Client: My target is ribonuclease H from the Bacteroidota/Chlorobiota group, and the site spans helices and neighboring strands.

Target sequence: MGDKLEAYTDGTSLGNPGPGAFSIILIYERAPIVLSRAFRKTTNNRMELMAVVETLNFCKNNNIKYVKIYTDSQLVAKAINEGWLERWNRNGWKTSAKQNVMNIDLWKQFLHYRNFVQPEILWVPGHSGNTYNEKADKIAKQKAKEDAIEIDYGFEQEHISFFD

Starting nanobody: EVQLQASGGGFVQPGGSLRLSCAASGSTISGRDVGWFRQAPGKEREFVSAIVDYPRETSYYADSVKGRFTISRDNSKNTVYLQMNSLRAEDTATYYCAPFSPIGGYPYDLYWGQGTQVTVSS

Here is the predicted structure of the unmutated complex.
Amino acid sequence: MGDKLEAYTDGTSLGNPGPGAFSIILIYERAPIVLSRAFRKTTNNRMELMAVVETLNFCKNNNIKYVKIYTDSQLVAKAINEGWLERWNRNGWKTSAKQNVMNIDLWKQFLHYRNFVQPEILWVPGHSGNTYNEKADKIAKQKAKEDAIEIDYGFEQEHISFFD
Amino acid sequence: EVQLQASGGGFVQPGGSLRLSCAASGSTISGRDVGWFRQAPGKEREFVSAIVDYPRETSYYADSVKGRFTISRDNSKNTVYLQMNSLRAEDTATYYCAPFSPIGGYPYDLYWGQGTQVTVSS
């Protein structure tokens, strides 16, 4: 019963950059599974994207070939659904304004996982009354406050910008 | 259902060697990112080693085990190995293998299966 995986994702930070976290609520088999992780110094956009990438990692590890992912990040949804990601990959990761795309490490990991898992990315407005989207937000905020001790190596070791 | 199962622990004298195995069931180990972690009594679980597939197969080691431990993958046996040489009493722990995420580090709680006990004692 219910063999399609659905994932409700959220990312947040308590500064930008600052302590941050993501959360993923997976509607999988009998009961929802919650995945969440916090980092001592990261950005909101990194956490939003990391939640999506980690959802695909979960799917790969569990032989799940298709997943529906709900995000309130317009950047993530547009980059994936409107062909921006493919264009960036071909052009050396440059925006139309000839600036470096942010978070290239996470985008490259997304493209790698997409060889194994086919995601359907659905944008939802933030604070829309969707119970799972609101639960994901609460979990991420609490995790960022309580457990933000891990290092976001892609941000801290190669950080040259403070905004996404 | 895909699971990673650690095995090969045992009792060994200081300076000895032991090889742990991480066997995948239900899917192939090929192309998987796999990490070894350990937990001694009264301590937090800590990273030991990982083998990561993308962009190219790369092995990572905690500073405390560099030069003594070697991680490897054998696709024909569907297994990741952790060769542990020059073992010390401080290596005594329950060892776990789990899916590894190169961008996030530690596995989620749902991935912790049964570990294998390594005891280094005279």
């Amino acid at each position: 019963m219910g063999d399609k995986l659905e994932a409700y994702t959220d990312g947040t930070s308590l500064g930008n950059p600052g302590p941050g976290a993501f959360s993923i609520i997976l509607i999988y088999e009998r009961a929802p599974i919650v995945l969440s992780r916090a980092f001592r110094k990261t950005t909101n956009n990194r956490m939003e994207l990391m939640a999506v990438v980690e959802t695909l990692n979960f799917c790969k590890n569990n032989n799940i070939k298709y997943v529906k992912i709900y995000t309130d990040s317009q950047l993530v949804a547009k980059a994936i659904n409107e062909g921006w990601l493919e264009r960036w990959n071909r052009n050396g990761w440059k925006t139309s304004a000839k600036q470096n795309v942010m978070n290239i490490d996470l985008w490259k990991q997304f493209l790698h996982y997409r060889n194994f898992v086919q995601p359907e990315i659905l944008w939802v407005p933030g604070h829309s009354g969707n119970t799972y989207n609101e639960k994901a937000d609460k979990i991420a905020k609490q995790k960022a406050k309580e457990d933000a001790i891990e290092i976001d190596y892609g941000f801290e070791q190669e950080h040259i910008s403070f905004f996404d | 259902e895909v699971q990673l199962q650690a095995s090969g622990g045992g009792f060994v004298q200081p300076g000895g060697s032991l090889r742990l195995s991480c066997a995948a069931s239900g899917s192939t180990i090929s192309g998987r990112d796999v990490g070894w972690f350990r937990q001694a009594p009264g301590k937090e679980r800590e990273f030991v080693s990982a083998i990561v597939d993308y962009p190219r197969e790369t092995s990572y080691y905690a500073d405390s085990v560099k030069g003594r431990f070697t991680i490897s993958r054998d696709n024909s046996k569907n297994t990741v190995y952790l060769q542990m040489n020059s073992l010390r009493a401080e290596d005594t722990a329950t060892y776990y293998c789990a899916p590894f995420s190169p961008i996030g580090g530690y596995p989620y709680d749902l991935y912790w299966g049964q570990g294998t006990q390594v005891t280094v004692s005279s």

Consultant: Every structure I describe, and every gain, loss or tie, is a computational estimate rather than a measurement. Each candidate makes replacements in the baseline, the best nanobody so far, and only an improvement is carried forward.

Client: Does the S101G, L110Y, Y111E variant hold on to the target more tightly?

Consultant: Seemingly not; its predicted grip loosens greatly. In the baseline's CDR3 loop, S101 and Y111 hydrogen-bond to target E54 and N62, while L110 rests against target F58. Removing both hydroxyls may hurt, but the candidate has no reliable pose to inspect.

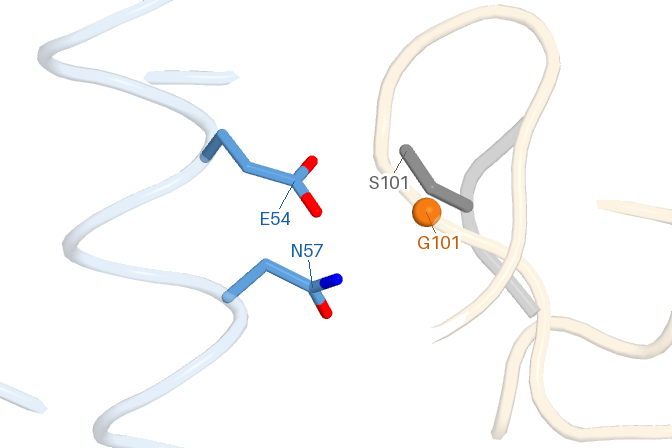
S101G, with the old residue gray, the new one orange, and target E54 and N57 blue. These views use one predicted model apiece and draw its polar contacts as dashes; a bond that most other predictions lack is treated as absent in the text.

Client: Tighter or looser binding after Y108W?

Consultant: Tighter, as modelled, so this becomes the baseline. The CDR3 tyrosine lies against target F22, L35 and R37 and hydrogen-bonds to target E54. Tryptophan loses that bond but extends the packing to target S36, so its broader ring apparently more than compensates.

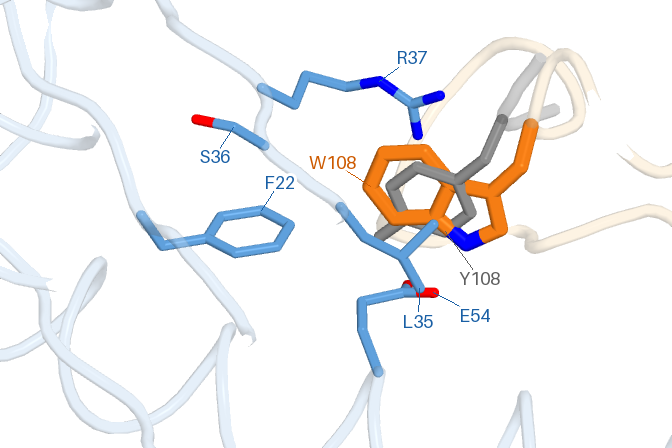
Y108W beside target F22, L35, S36, R37 and E54.

Client: Could you estimate whether G104D with Y111N strengthens, weakens or preserves binding?

Consultant: Weakens it sharply, by this estimate, leaving the pose uncertain. Binder G104, in CDR3, sits near target E54 and E150, which could repel aspartate. Asparagine at 111 may also be too short to reach target N62.

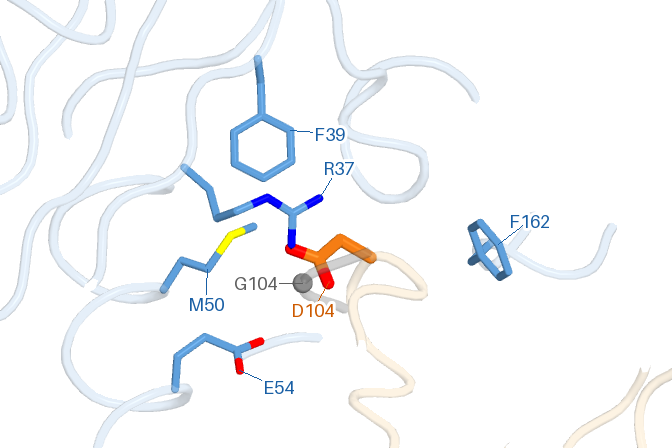
G104D beside target R37, E54 and F162.

Client: Does the R32Q, Y111F variant hold on more tightly?

Consultant: Seemingly not; its computed grip is far looser. Either residue at 32, in CDR1, merely brushes target K60 and N61. Binder F111 settles against target F58 but lacks the hydroxyl that bonds to target N62, which looks the likelier cause.

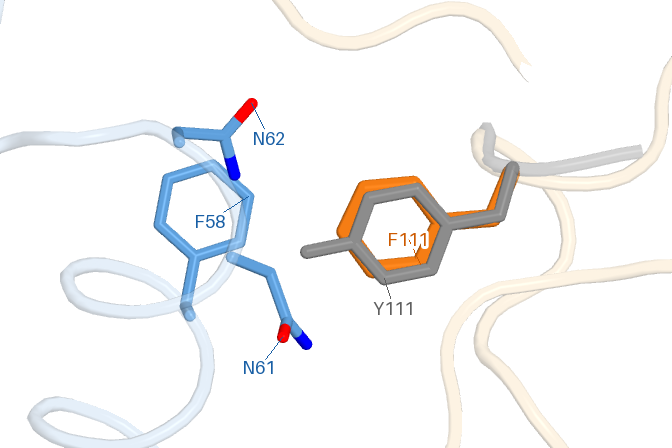
Y111F beside target F58, N61 and N62.

Client: Tighter or looser after G31L and P99G?

Consultant: Much looser in the prediction, with no dependable placement. In the baseline, CDR1's G31 makes a backbone hydrogen bond to target K60, and CDR3's P99 leans on target N61. Leucine might crowd the first loop, while glycine might slacken the other.

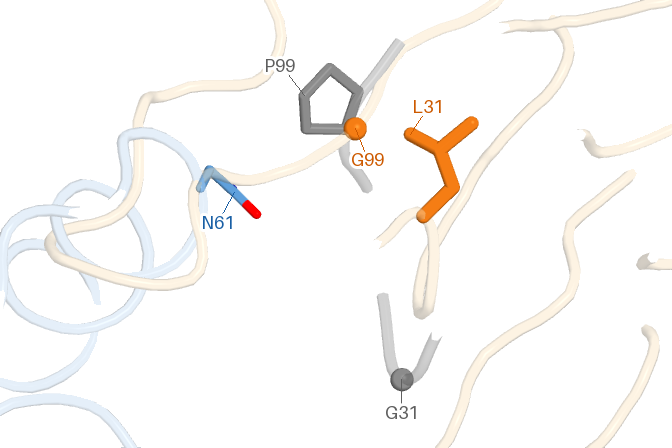
G31L and P99G overlaid on the baseline pose, near target N61.

Client: What is your best estimate for G104E, W108N and Y111T together?

Consultant: Binding weakens greatly, by this estimate, and no clear pose emerges. Plausibly, the binder misses the rings serving target F22, L35 and N62, while its new glutamate faces target acids.

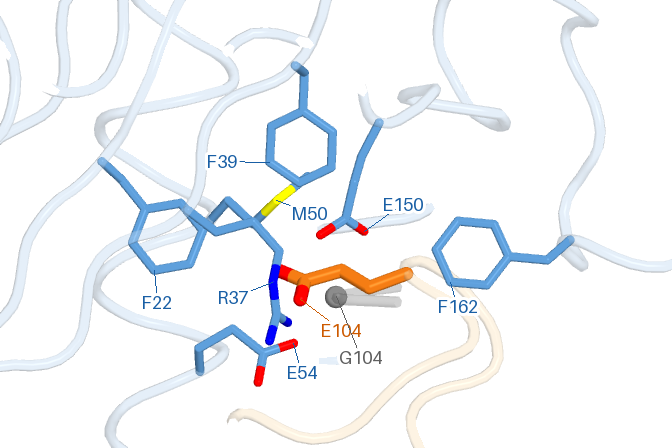
G104E overlaid on the baseline pose, near target R37, E54 and E150.

Client: Does the R32L, G104V variant hold on more tightly?

Consultant: Seemingly yes, in the model, and both replacements stay. Glancing contacts become packing: binder L32 against target N61, and binder V104 against target F22, R37 and E54. Nonpolar side chains may fill spare room here, though I cannot divide the credit. Among other shifts, binder V2 gains a backbone bond to target N62, binder I103 trades target V53 and E54 for M50, and binder P99 eases off target N61.

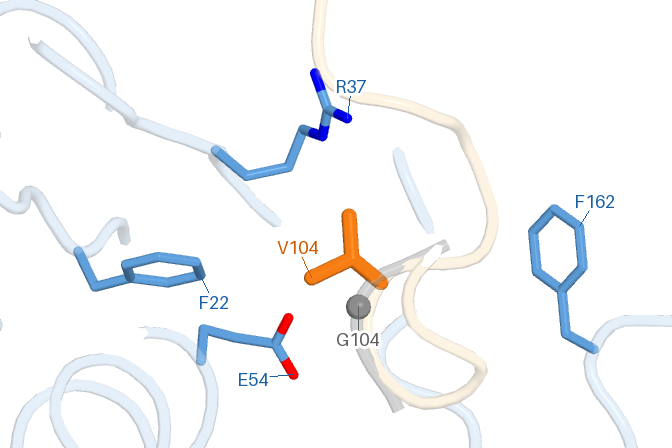
G104V beside target F22, R37, E54 and F162.

Client: Tighter or looser after S27N and G31N?

Consultant: Tighter, as predicted, and both join the baseline. In CDR1, S27 only grazes target N63, whereas N27 hydrogen-bonds to it and to the backbone of target K60 and N61. Binder G26 gains a backbone bond to target N63, and binder position 31 keeps its own to target K60. The new network suggests that an amide, both donor and acceptor, suits this helix end, although neither replacement appears alone.

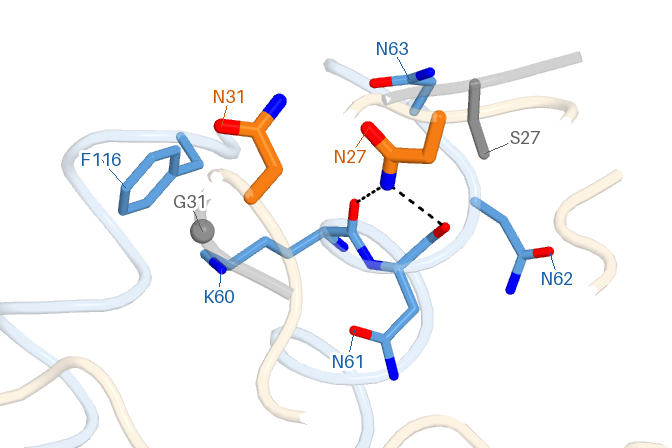
S27N and G31N beside target K60, N61, N62 and N63.

Client: Would you expect Y54F, G105S and W108S to strengthen, weaken or preserve binding?

Consultant: Weaken it, by this estimate. Either ring at 54, in CDR2, meets target H112, and binder S105 gains packing against target F162. But serine at 108 reduces tryptophan's broad contact to a light touch on target L35, probably the main cost.

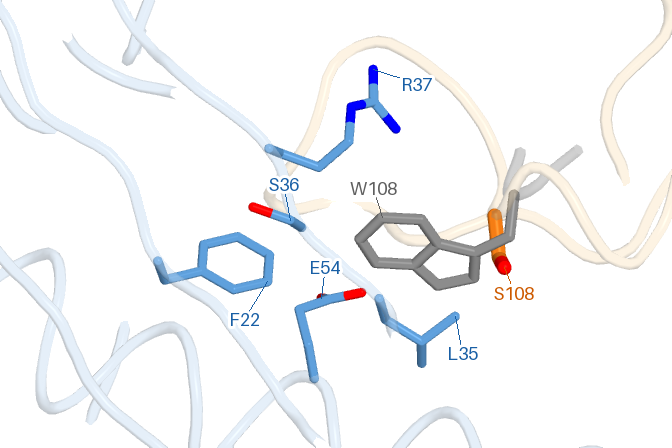
W108S beside target F22, L35, S36 and R37.

Client: Does the F100K, W108L variant hold on more tightly?

Consultant: Seemingly not; the modelled grip loosens drastically, with no trustworthy pose. The baseline's F100, in CDR3, rests on target F162. Lysine swaps that ring for a charge, and leucine may cover the target strands less well than flat tryptophan.

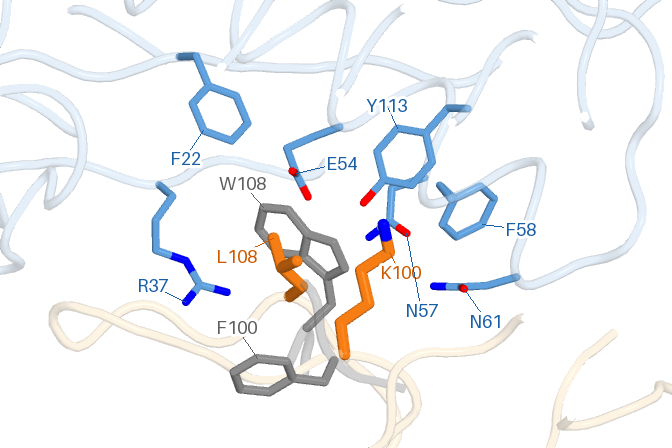
W108L and F100K overlaid on the baseline pose, near target F22, R37 and N57.

Client: Tighter or looser after F100Y, G105R and Y106N?

Consultant: Tighter, by computation, so all three carry forward. Binder Y100 leaves target F162 and just skims N57, but binder R105 lies against target Y153 and F162, where glycine offers little. Binder N106 keeps tyrosine's backbone bond and packing with target R37, adding packing and a hydrogen bond with target E150. Arginine pairs well with aromatic rings, and amides with carboxylates, so either could contribute.

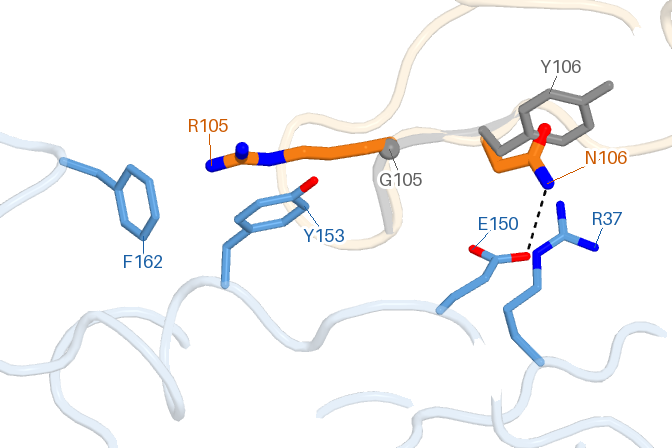
Y106N and G105R beside target R37, E150, Y153 and F162.

Client: Could you give me your best estimate for I103P with R105D?

Consultant: Predicted binding weakens severely, and the placement is unresolved. Binder I103 nestles against target M50, L106 and Q109; proline could lose that fit and bend CDR3. Aspartate at 105 lacks arginine's reach and may be repelled by target E150.

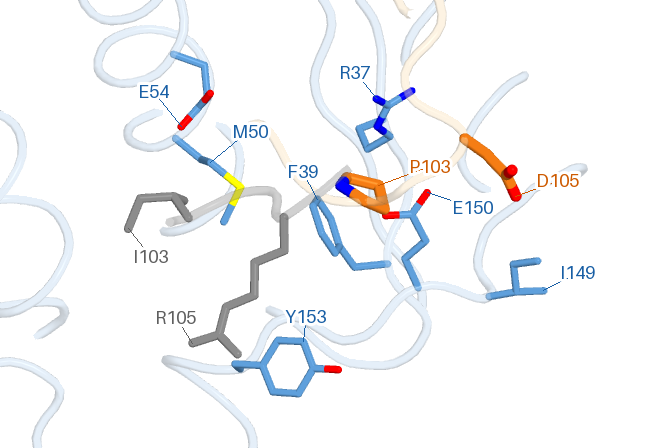
I103P and R105D overlaid on the baseline pose, near target M50, E150 and Y153.

Client: Does the N27M, P55F variant hold on more tightly?

Consultant: Seemingly not; its predicted grip loosens. Methionine cannot reproduce asparagine's bonds to target K60, N61 and N63, and binder V2, G26 and P107 lose backbone bonds too. That probably outweighs new contacts with target H112 and F116. Neither residue at 55, in CDR2, steadily touches the target.

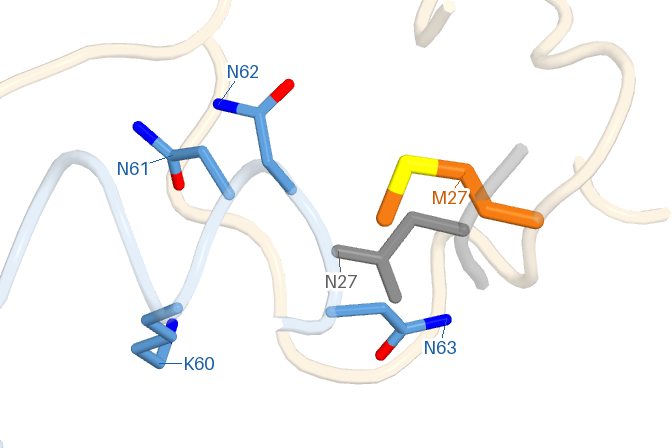
N27M beside target K60, N61, N62 and N63.

Client: Tighter or looser after P99V and S101G?

Consultant: Far looser, as modelled, without a settled pose. Binder P99 now hardly meets target N61 but may shape CDR3, while glycine at 101 removes the hydroxyl available to target E54. Either could matter.

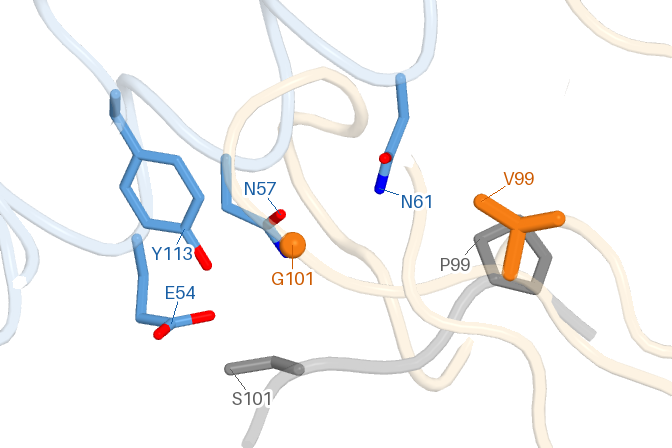
S101G and P99V overlaid on the baseline pose, near target E54 and N61.

Client: Do L32N, Y54N and P102M strengthen, weaken or preserve binding?

Consultant: They weaken it greatly, by this estimate, and the new contacts are uncertain. The asparagines may sacrifice packing on target N61 and H112. Binder P102 only brushes target Q109 and Y113, but its rigidity could support CDR3.

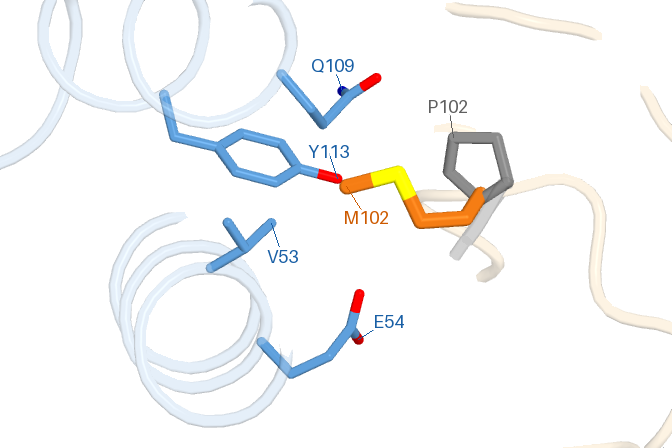
P102M beside target V53, E54, Q109 and Y113.

Client: Does the R56Y variant hold on more tightly?

Consultant: Seemingly not; its computed grip stays similar, and the baseline stands. Neither side chain at this CDR2 position makes lasting target contact, which fits the tie.

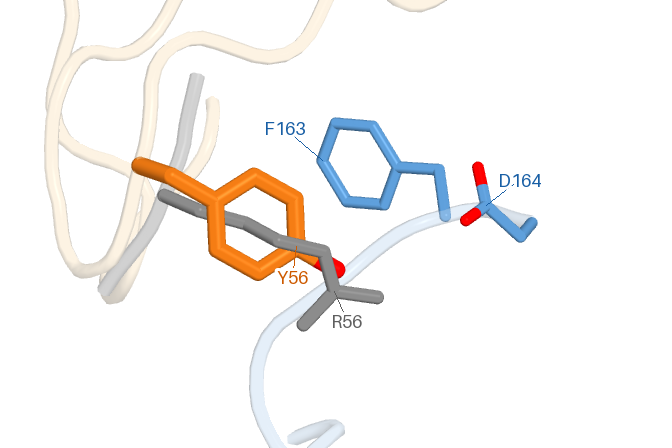
R56Y with target F163 and D164.

Client: Tighter or looser after N106H and W108Y?

Consultant: Neither, really, in the prediction, so the baseline stays. Binder H106 bonds to target R37 but loses target E150. Binder Y108 gives up target S36 while regaining the bond to target E54, and binder Y111 adds one to target N61. Gains and losses may cancel.

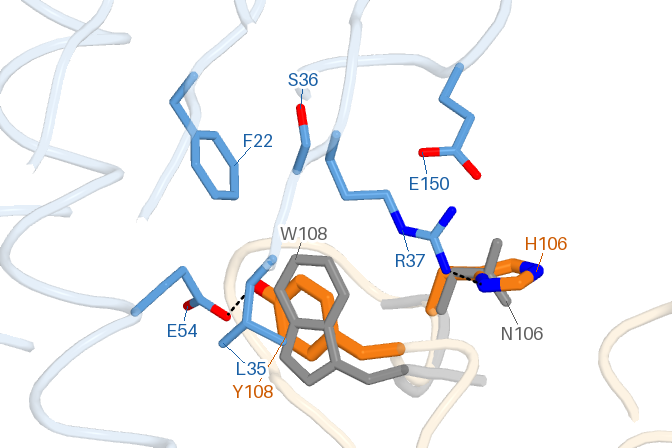
W108Y and N106H beside target S36, R37, E54 and E150.

Client: Which design comes out best overall?

Consultant: The one carrying S27N, G31N, R32L, F100Y, G104V, G105R, Y106N and Y108W. It has a confidently modelled interface and is predicted to bind far better than the start.

Its sequence: EVQLQASGGGFVQPGGSLRLSCAASGNTISNLDVGWFRQAPGKEREFVSAIVDYPRETSYYADSVKGRFTISRDNSKNTVYLQMNSLRAEDTATYYCAPYSPIVRNPWDLYWGQGTQVTVSS

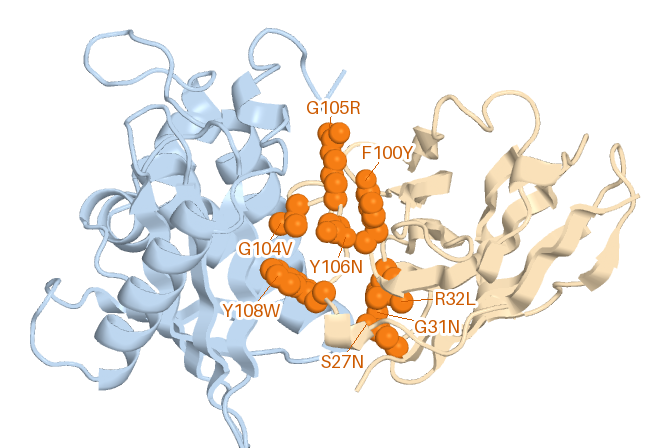
The final complex, with the target pale blue, the binder pale orange and changed side chains as orange spheres.

Client: What does this target want from a binder?

Consultant: In CDR3, the predictions favor a large aromatic at 108 against the target strands, with nonpolar isoleucine at 103 and valine at 104. Around these, they favor arginine at 105 against target Y153 and F162, and hydrogen bonding from serine at 101, asparagine at 106 and tyrosine at 111 to target E54, E150 and N62 respectively. Elsewhere on the binder, they favor asparagine at 27 at the target's helix end, leucine at 32 against target N61, and a ring at 54 against target H112.

They argue against acids at binder positions 104 and 105, nonaromatic residues at 108, and giving up P99, S101 or Y111. Those warnings all come from combined replacements, so each position's share remains an inference.